Minibinder design against an ECF subfamily RNA polymerase sigma-70 factor

The starting design was a 66-residue helical minibinder, modelled with its first and third helices against a helical surface of an RNA polymerase sigma-70 factor of the ECF subfamily. All structures and binding effects described here were computed, and none was measured in a laboratory.

Target sequence: MYTELTDIELLERIKCDDIPAFEALYHRMWEKLFLFAQSRLKSKADAEDVVQQVFMNIWEQRSVKNITGSLSSYLFTAVRYEVIDQLAAMLKDQQKLVHVEAHILPGFNQTLENLLAKEMDKEISEHIQHMPEQMQRIFRLSREEQLSPKEIAKTLAITEKTVRNQLSIAVSNLRPLVKESLVLLLILHS

Starting binder sequence: SEDEEKRQSKQLSEIYKLIEQGDLSKARELTKEALKTADGPVQNILKHLLFVLNVEIMEQENSAFN

Folding the sequences together gives this model.
């Protein structure tokens, strides 16, 4: 019965304190989220903790949280945030464990910022790969070759209006990840 | 070298300050300048910042034209 419900239907029941619905969602998603977390953390126990924390947060915030997009995308994003938190905590503990002299580890924040930048670059690259092929080509010419919309239009034999529209769509699709990256970098830097 | 690391750290802090202030165009200019001499972990951070700043600035330009 619960296995036949959609993700949205499960979430609606979870808002009404339906524990079996929460368990059904947990069992439906756990392995995928765990494998993702484990690939980042290299520790089974840490990956289990991350996934458990994500589901605990869903339950705790069930009455106020509105998920408007894909539940799968929301859950993977939440796991990514927890993975970043775990990596941040590990780096602080690693600095303490190797703290013969605290000044021997210059750039601790830069190391953490670099880990975040690499993770966000990976997520952005995956997002770009799911764009239509022409949009990917236009975006690559703009970002990697630094071509203006006018130059891209000439290169691809399409209108400048089409190039600007495609860039606008690509930018709009990437903006949530990009804003997230900037916010996290600012937090880590401060 | 310690002097180089201190310089790169100061450059990065200035870039973040501009981002917090909303001056993304100036932050992008400083990021481009810092990349000319950056290496190691700071180089990767600056490359990432340049990308995300370009996306944010494109979004602002699109909103201004719409």
């Amino acid at each position: 019965m619960y296995t036949e419900l959609t993700d949205i239907e499960l979430l609606e029941r979870i808002k009404c304190d339906d524990i079996p619905a929460f368990e059904a969602l947990y069992h439906r998603m756990w392995e995928k989220l765990f494998l993702f977390a484990q690939s980042r953390l290299k520790s089974k126990a840490d990956a289990e903790d991350v996934v458990q924390q994500v589901f605990m947060n869903i339950w705790e915030q069930r009455s106020v949280k509105n998920i408007t997009g894909s539940l799968s995308s929301y859950l993977f994003t939440a796991v990514r945030y927890e993975v970043i938190d775990q990596l941040a905590a590990m780096l602080k503990d690693q600095q303490k464990l190797v703290h013969v002299e605290a000044h021997i580890l210059p750039g601790f924040n830069q190391t953490l910022e670099n880990l975040l930048a690499k993770e966000m670059d990976k997520e952005i690259s995956e997002h770009i790969q799911h764009m239509p092929e022409q949009m990917q080509r236009i975006f690559r010419l703009s970002r990697e070759e630094q071509l203006s919309p006018k130059e891209i239009a000439k290169t691809l034999a399409i209108t400048e209006k089409t190039v600007r529209n495609q860039l606008s769509i690509a930018v709009s699709n990437l903006r949530p990840l990009v804003k997230e990256s900037l916010v996290l970098l600012l937090i880590l830097h401060s | 070298s310690e002097d180089e690391e201190k310089r790169q750290s100061k450059q990065l802090s200035e870039i973040y300050k501009l981002i917090e202030q909303g001056d993304l165009s100036k932050a992008r200019e400083l990021t481009k300048e810092a990349l000319k001499t950056a290496d190691g972990p700071v180089q990767n951070i600056l490359k990432h910042l340049l990308f995300v700043l370009n996306v944010e600035i494109m979004e602002q330009e699109n909103s201004a034209f719409n």

On binder helix 1, S13, Y16, I19 and E20 covered the target's L182, L185, L186 and H189, with Y16 also reaching target E113. Binder helix 3 began with P41, V42, N44 and I45 beside target Q110, E113 and N114, and its H48 hydrogen-bonded to target D121 and S181. Further along, binder F51, V52, V55 and M58 met a hydrophobic stretch including target I124, F139, V171 and V178, while binder E56 and E59 lay by target R175.

Round 1 tried L49Y in binder helix 3, which was predicted to weaken binding greatly. The leucine had only grazed target L182 and L185. The tyrosine rested against target V178 and L182, but the binder took a different pose, suggesting that the original arrangement had no room for the ring.

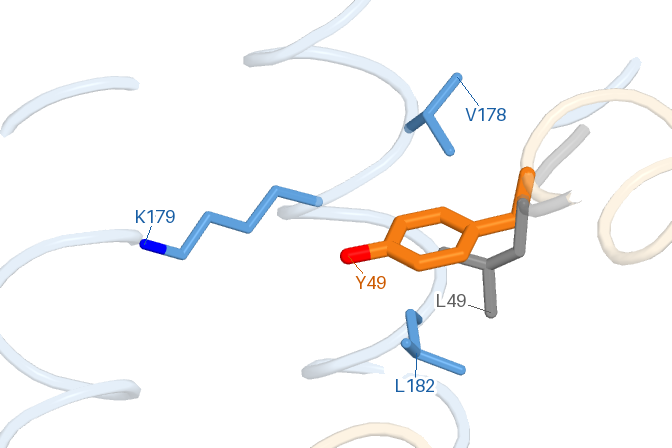
L49Y near target V178, K179 and L182, with the old binder laid onto the new pose, the old side chain in gray, the new in orange and target residues in blue. Dashes in these pictures mark polar contacts in a single prediction; the description keeps to bonds found in a majority of the models.

Round 2 combined Y16H/F51K/E56Q, and predicted binding weakened sharply. Histidine kept the hydrogen bond to target E113 but lost L186. Lysine traded the phenylalanine's contacts with target I124, F139 and R143 for a salt bridge to D121, and glutamine gave up the salt bridge to target R175. Lost hydrophobic contact was a plausible cause, though no single substitution could be blamed.

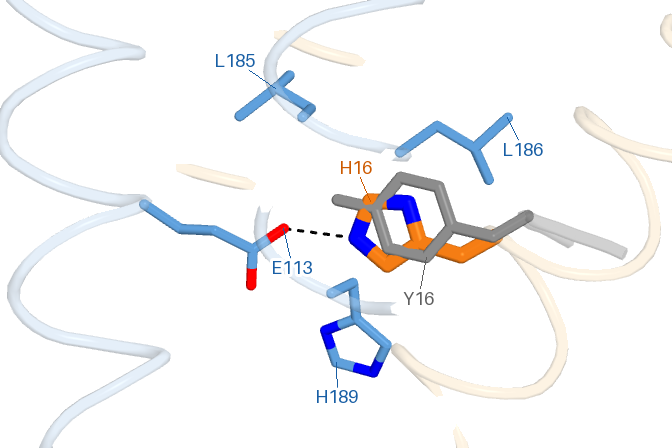
Y16H with target E113, L185, L186 and H189.

In round 3, E56N left predicted binding essentially unchanged. The shorter, neutral asparagine lost the salt bridge to target R175 and only brushed V178, K179 and L182. That salt bridge seemed dispensable in this design, and the starting sequence remained the current lead.

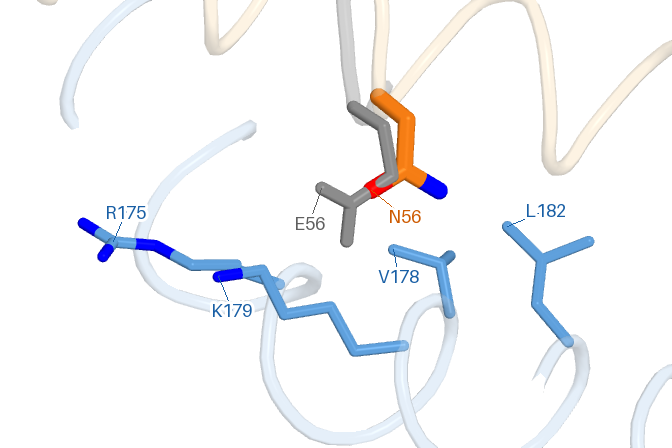
E56N with target R175, V178, K179 and L182.

Y16F, in round 4, was predicted to make little difference to binding. Without the hydroxyl, the hydrogen bond to target E113 disappeared, but the ring still lay against L185, L186 and H189. The ring therefore appeared to matter more than the hydrogen bond.

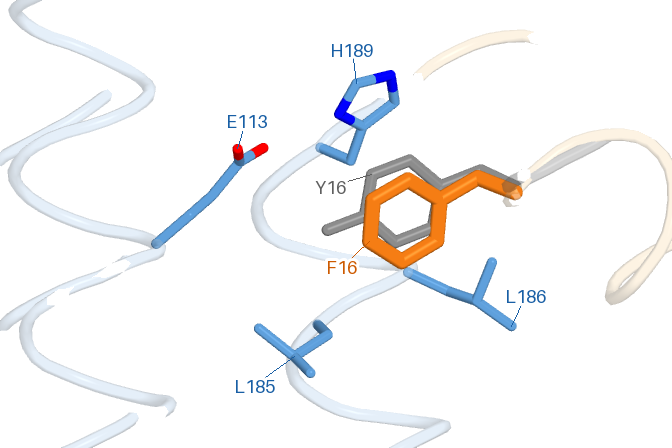
Y16F with target E113, L185, L186 and H189.

Round 5 tested Y16I, which was predicted to weaken binding substantially. Isoleucine touched target L182 and L186 but no longer E113, L185 or H189. The pose shifted, separating binder I19 from target L186 and binder I45 from target Q110. A short, branched side chain apparently could not replace the broad face of a ring.

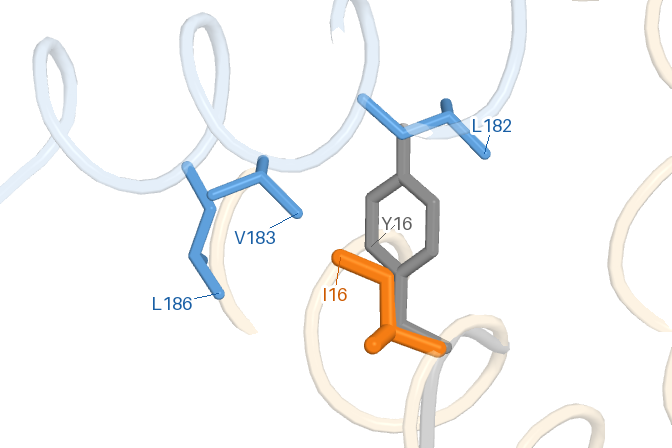
Y16I near target L182, V183 and L186, with the old binder laid onto the new pose.

With M58E in round 6, predicted binding stayed about level. This position, late in binder helix 3, exchanged a hydrophobic contact with target V171 for a salt bridge to target R143, and the two may have been of similar value.

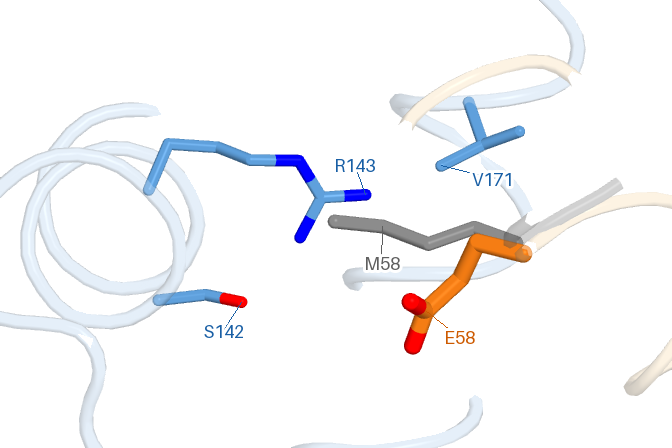
M58E with target S142, R143 and V171.

Round 7 introduced E5Y near the start of binder helix 1, with no appreciable effect on predicted binding. The glutamate had made no lasting contact, whereas the tyrosine reached target P106. Binder V55 also gained target F139 while binder I19 lost target L186, and the changes brought no net benefit.

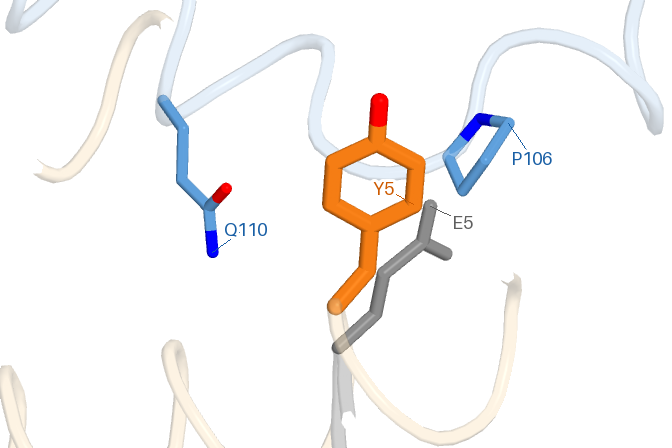
E5Y with target P106 and Q110.

In round 8, Y16K was predicted to weaken binding severely. Of the tyrosine's target partners, lysine retained only L186, and the binder docked differently. A flexible, charged chain was probably a poor cover for these leucines, again pointing to a need for the ring.

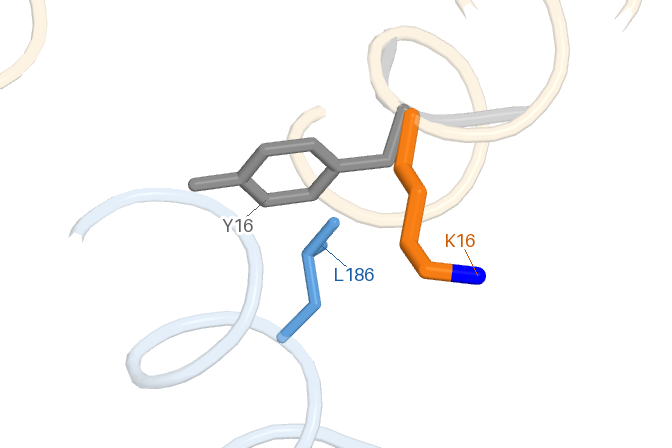
Y16K near target L186, with the old binder laid onto the new pose.

Round 9 made I45R in binder helix 3, and predicted binding weakened markedly. Isoleucine had fitted against target Q110, E113 and N114. Arginine formed a salt bridge with E113 and hydrogen bonds to N114 and the Q110 backbone, while binder Y16 lost its bond to E113. Since Y16F had tolerated that loss, the likelier cost was placing a long, charged group where a compact hydrophobic one had sat.

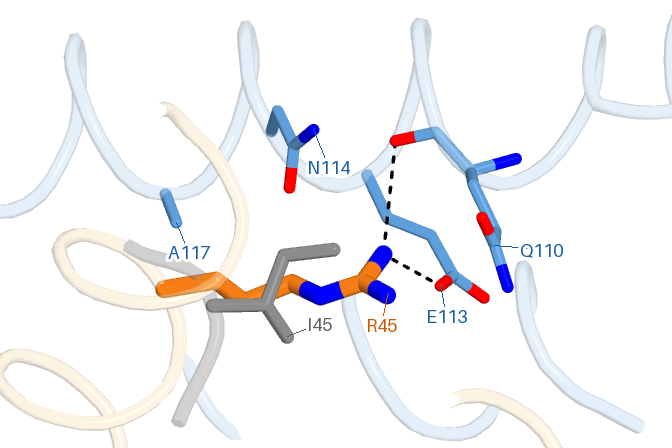
I45R with target Q110, E113, N114 and A117.

P41K, in round 10, was predicted to strengthen binding. At the start of binder helix 3, lysine kept the proline's contact with target N114 and added a hydrogen bond to target T111, although binder I19 lost touch with target L186. A long hydrogen-bond donor seemed to suit this polar edge. The variant became the current lead.

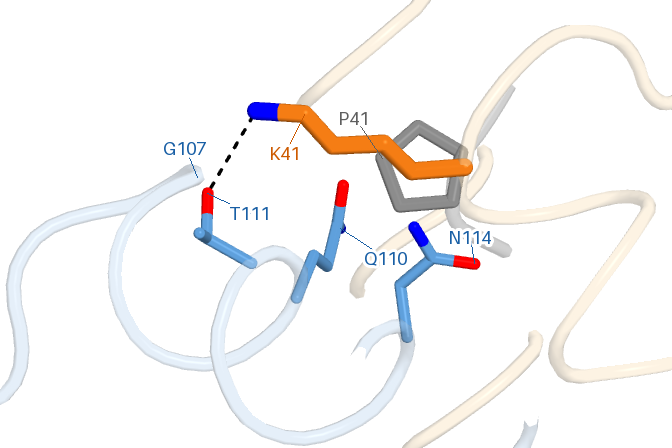
P41K with target G107, Q110, T111 and N114.

Round 11 tried L12A in binder helix 1, which was predicted to weaken binding drastically. The leucine had made only glancing contact with target Q110 and E113, yet the alanine variant could not be placed reliably on the target. Those contacts did not explain the loss, and the leucine may instead have supported the binder's own fold.

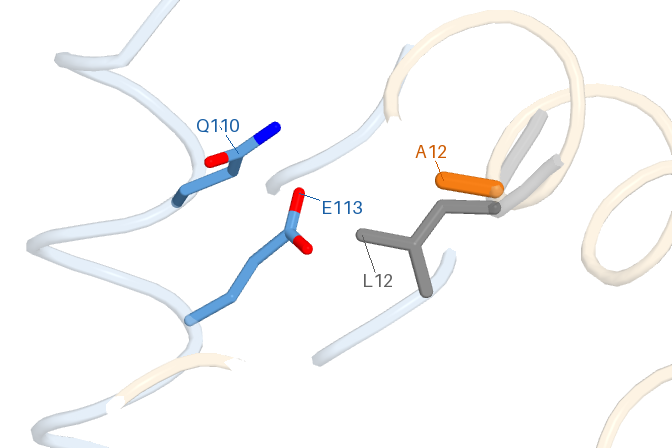
L12A near target Q110 and E113, with the variant laid onto the earlier design's pose.

For S13T/Y16F/I45M in round 12, the prediction was much weaker binding. Threonine preserved the hydrogen bond to target H189, and phenylalanine kept the ring contacts but not the bond to E113. Methionine left target Q110 and extended to A117 and L185, while the side-chain hydrogen bonds from binder K41 to target T111 and from binder N44 to target N114 disappeared. Because Y16F alone had been tolerated earlier, I45M was a reasonable suspect, but it was not isolated.

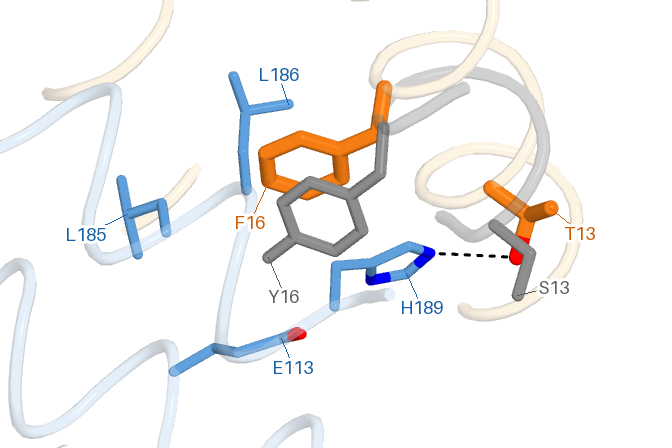
Y16F and S13T with target E113, L185, L186 and H189.

Round 13 brought together E20K/V42L/N44F and was predicted to weaken binding considerably. Lysine stayed against target L186 but lacked a hydrogen bond the glutamate had made to Q95 in the current lead. Leucine held target Q110 more loosely than valine had. Phenylalanine replaced the hydrogen bond to target N114 with contacts to A117, K118 and D121, and binder H48 and Y16 lost their bonds to target D121 and E113, respectively. The new ring may have disturbed this polar network, although the three effects could not be separated.

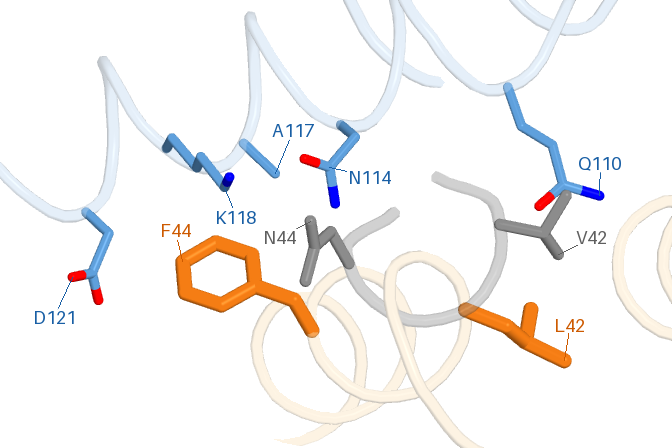
N44F and V42L with target Q110, N114, A117, K118 and D121.

In round 14, Y16F/I45T/V55M was predicted to weaken binding. Phenylalanine again lost target E113, threonine replaced the isoleucine's packing with backbone hydrogen bonds around target E113 and N114, and methionine reached beyond target V178 to F139, V171 and L174. As in round 12, binder K41 and N44 lost their side-chain hydrogen bonds. The result fitted a preference for isoleucine at position 45 and left the value of V55M unresolved.

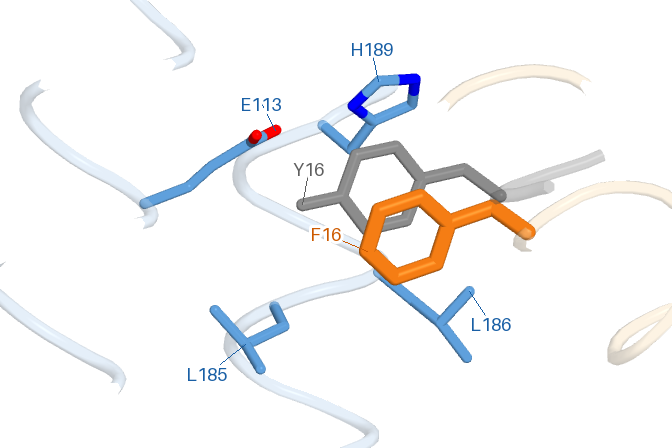
Y16F with target E113, L185, L186 and H189.

Predicted binding strengthened with E59A in round 15. The glutamate had touched target V171 and formed a salt bridge with R175, whereas alanine simply rested against R175. The contacts did not account for the gain, though alanine favors helices and may have relieved repulsion from binder E56 one turn away. The current lead now carried P41K/E59A.

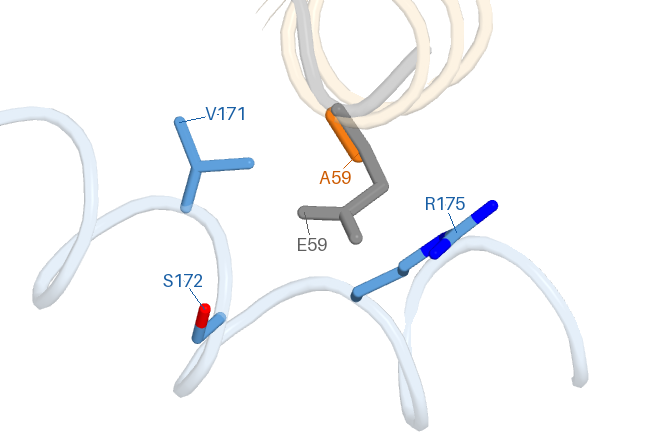
E59A with target V171, S172 and R175.

Round 16 added E20K/L24F/R28Y, which was predicted to strengthen binding. Lysine kept the contact with target L186. In binder helix 2, F24 came just within reach of target L182, and Y28, like the arginine before it, made no persistent contact. Elsewhere, binder N54 gained a hydrogen bond to target R143 and binder E56 a salt bridge to target K179. The benefit may thus have been indirect, and it could not be assigned to one substitution. All three joined the current lead.

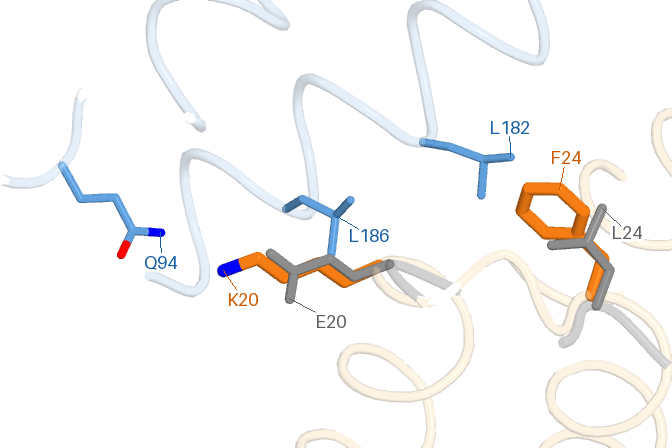
E20K and L24F with target Q94, L182 and L186.

E56L followed in round 17 and was predicted to weaken binding. Leucine lay against target V178, K179 and L182 but gave up the salt bridges to R175 and K179, and the bond between binder N54 and target R143 also went. Given the earlier tolerance of E56N, this position may simply have preferred a polar side chain, or its charge may have mattered more once binder E59 was gone.

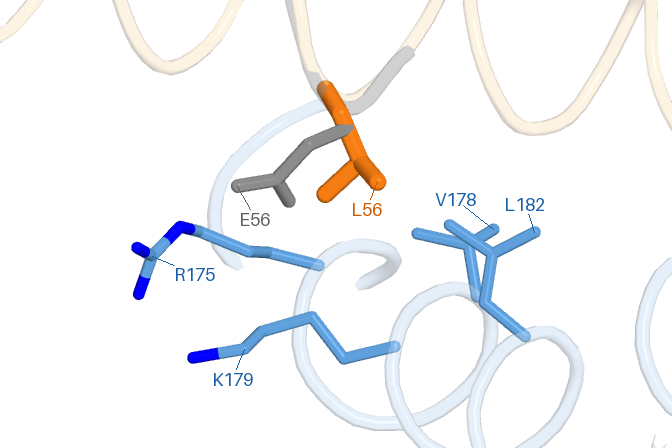
E56L with target R175, V178, K179 and L182.

Round 18 tested Q60V, and predicted binding hardly moved. Both side chains only skimmed target R175, suggesting that this position lay at the margin of the interface. The substitution was not retained.

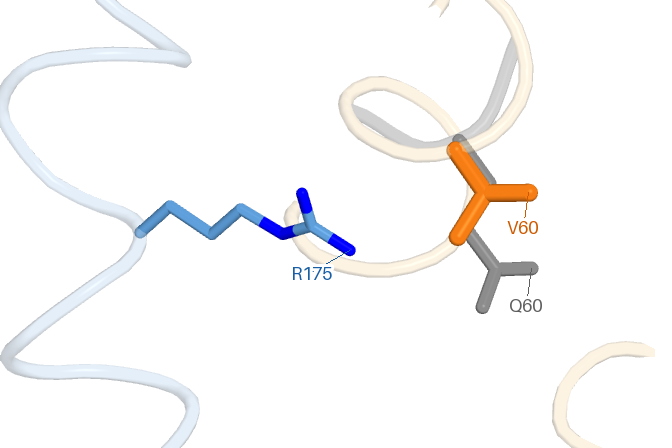
Q60V with target R175.

The best design overall came from round 16 and carried E20K/L24F/R28Y/P41K/E59A. It was predicted to bind much more strongly than the starting design, with a confidently modelled interface.

Final binder sequence: SEDEEKRQSKQLSEIYKLIKQGDFSKAYELTKEALKTADGKVQNILKHLLFVLNVEIMAQENSAFN

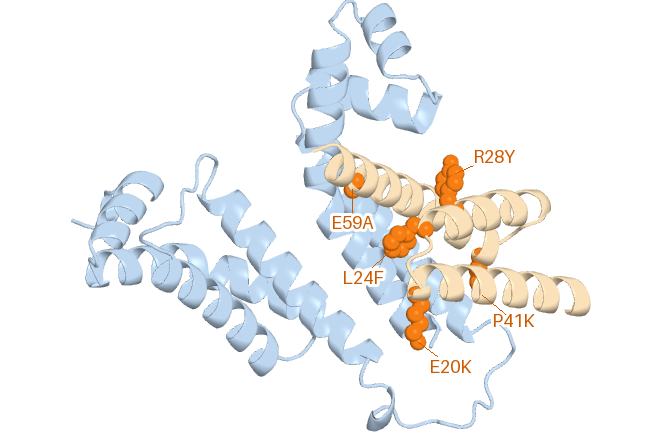
The whole final complex, with the target in pale blue, the binder in pale orange and side chains that differ from the start as orange spheres.

For this target, the predictions favored a tyrosine or phenylalanine ring at binder position 16 over target L185, L186 and H189, isoleucine at 45 against target Q110, E113 and N114, and leucine at both 12 and 49. Around these, they favored lysine at 41 reaching target T111, alanine at 59 beside target R175, and glutamate over leucine at 56 near target R175 and K179. K20, F24 and Y28 were supported only as a set. Binder N44 and H48 supplied hydrogen bonds to target N114, D121 and S181, while binder F51, V52 and V55 covered target I124, F139, V178 and L182, although none of these binder positions was tested alone. Binder positions 5, 58 and 60 tolerated the substitutions tried. The predictions argued against isoleucine or lysine at 16, arginine at 45, tyrosine at 49 and alanine at 12, and they generally rewarded preserving the central fit over adding contacts that disturbed it.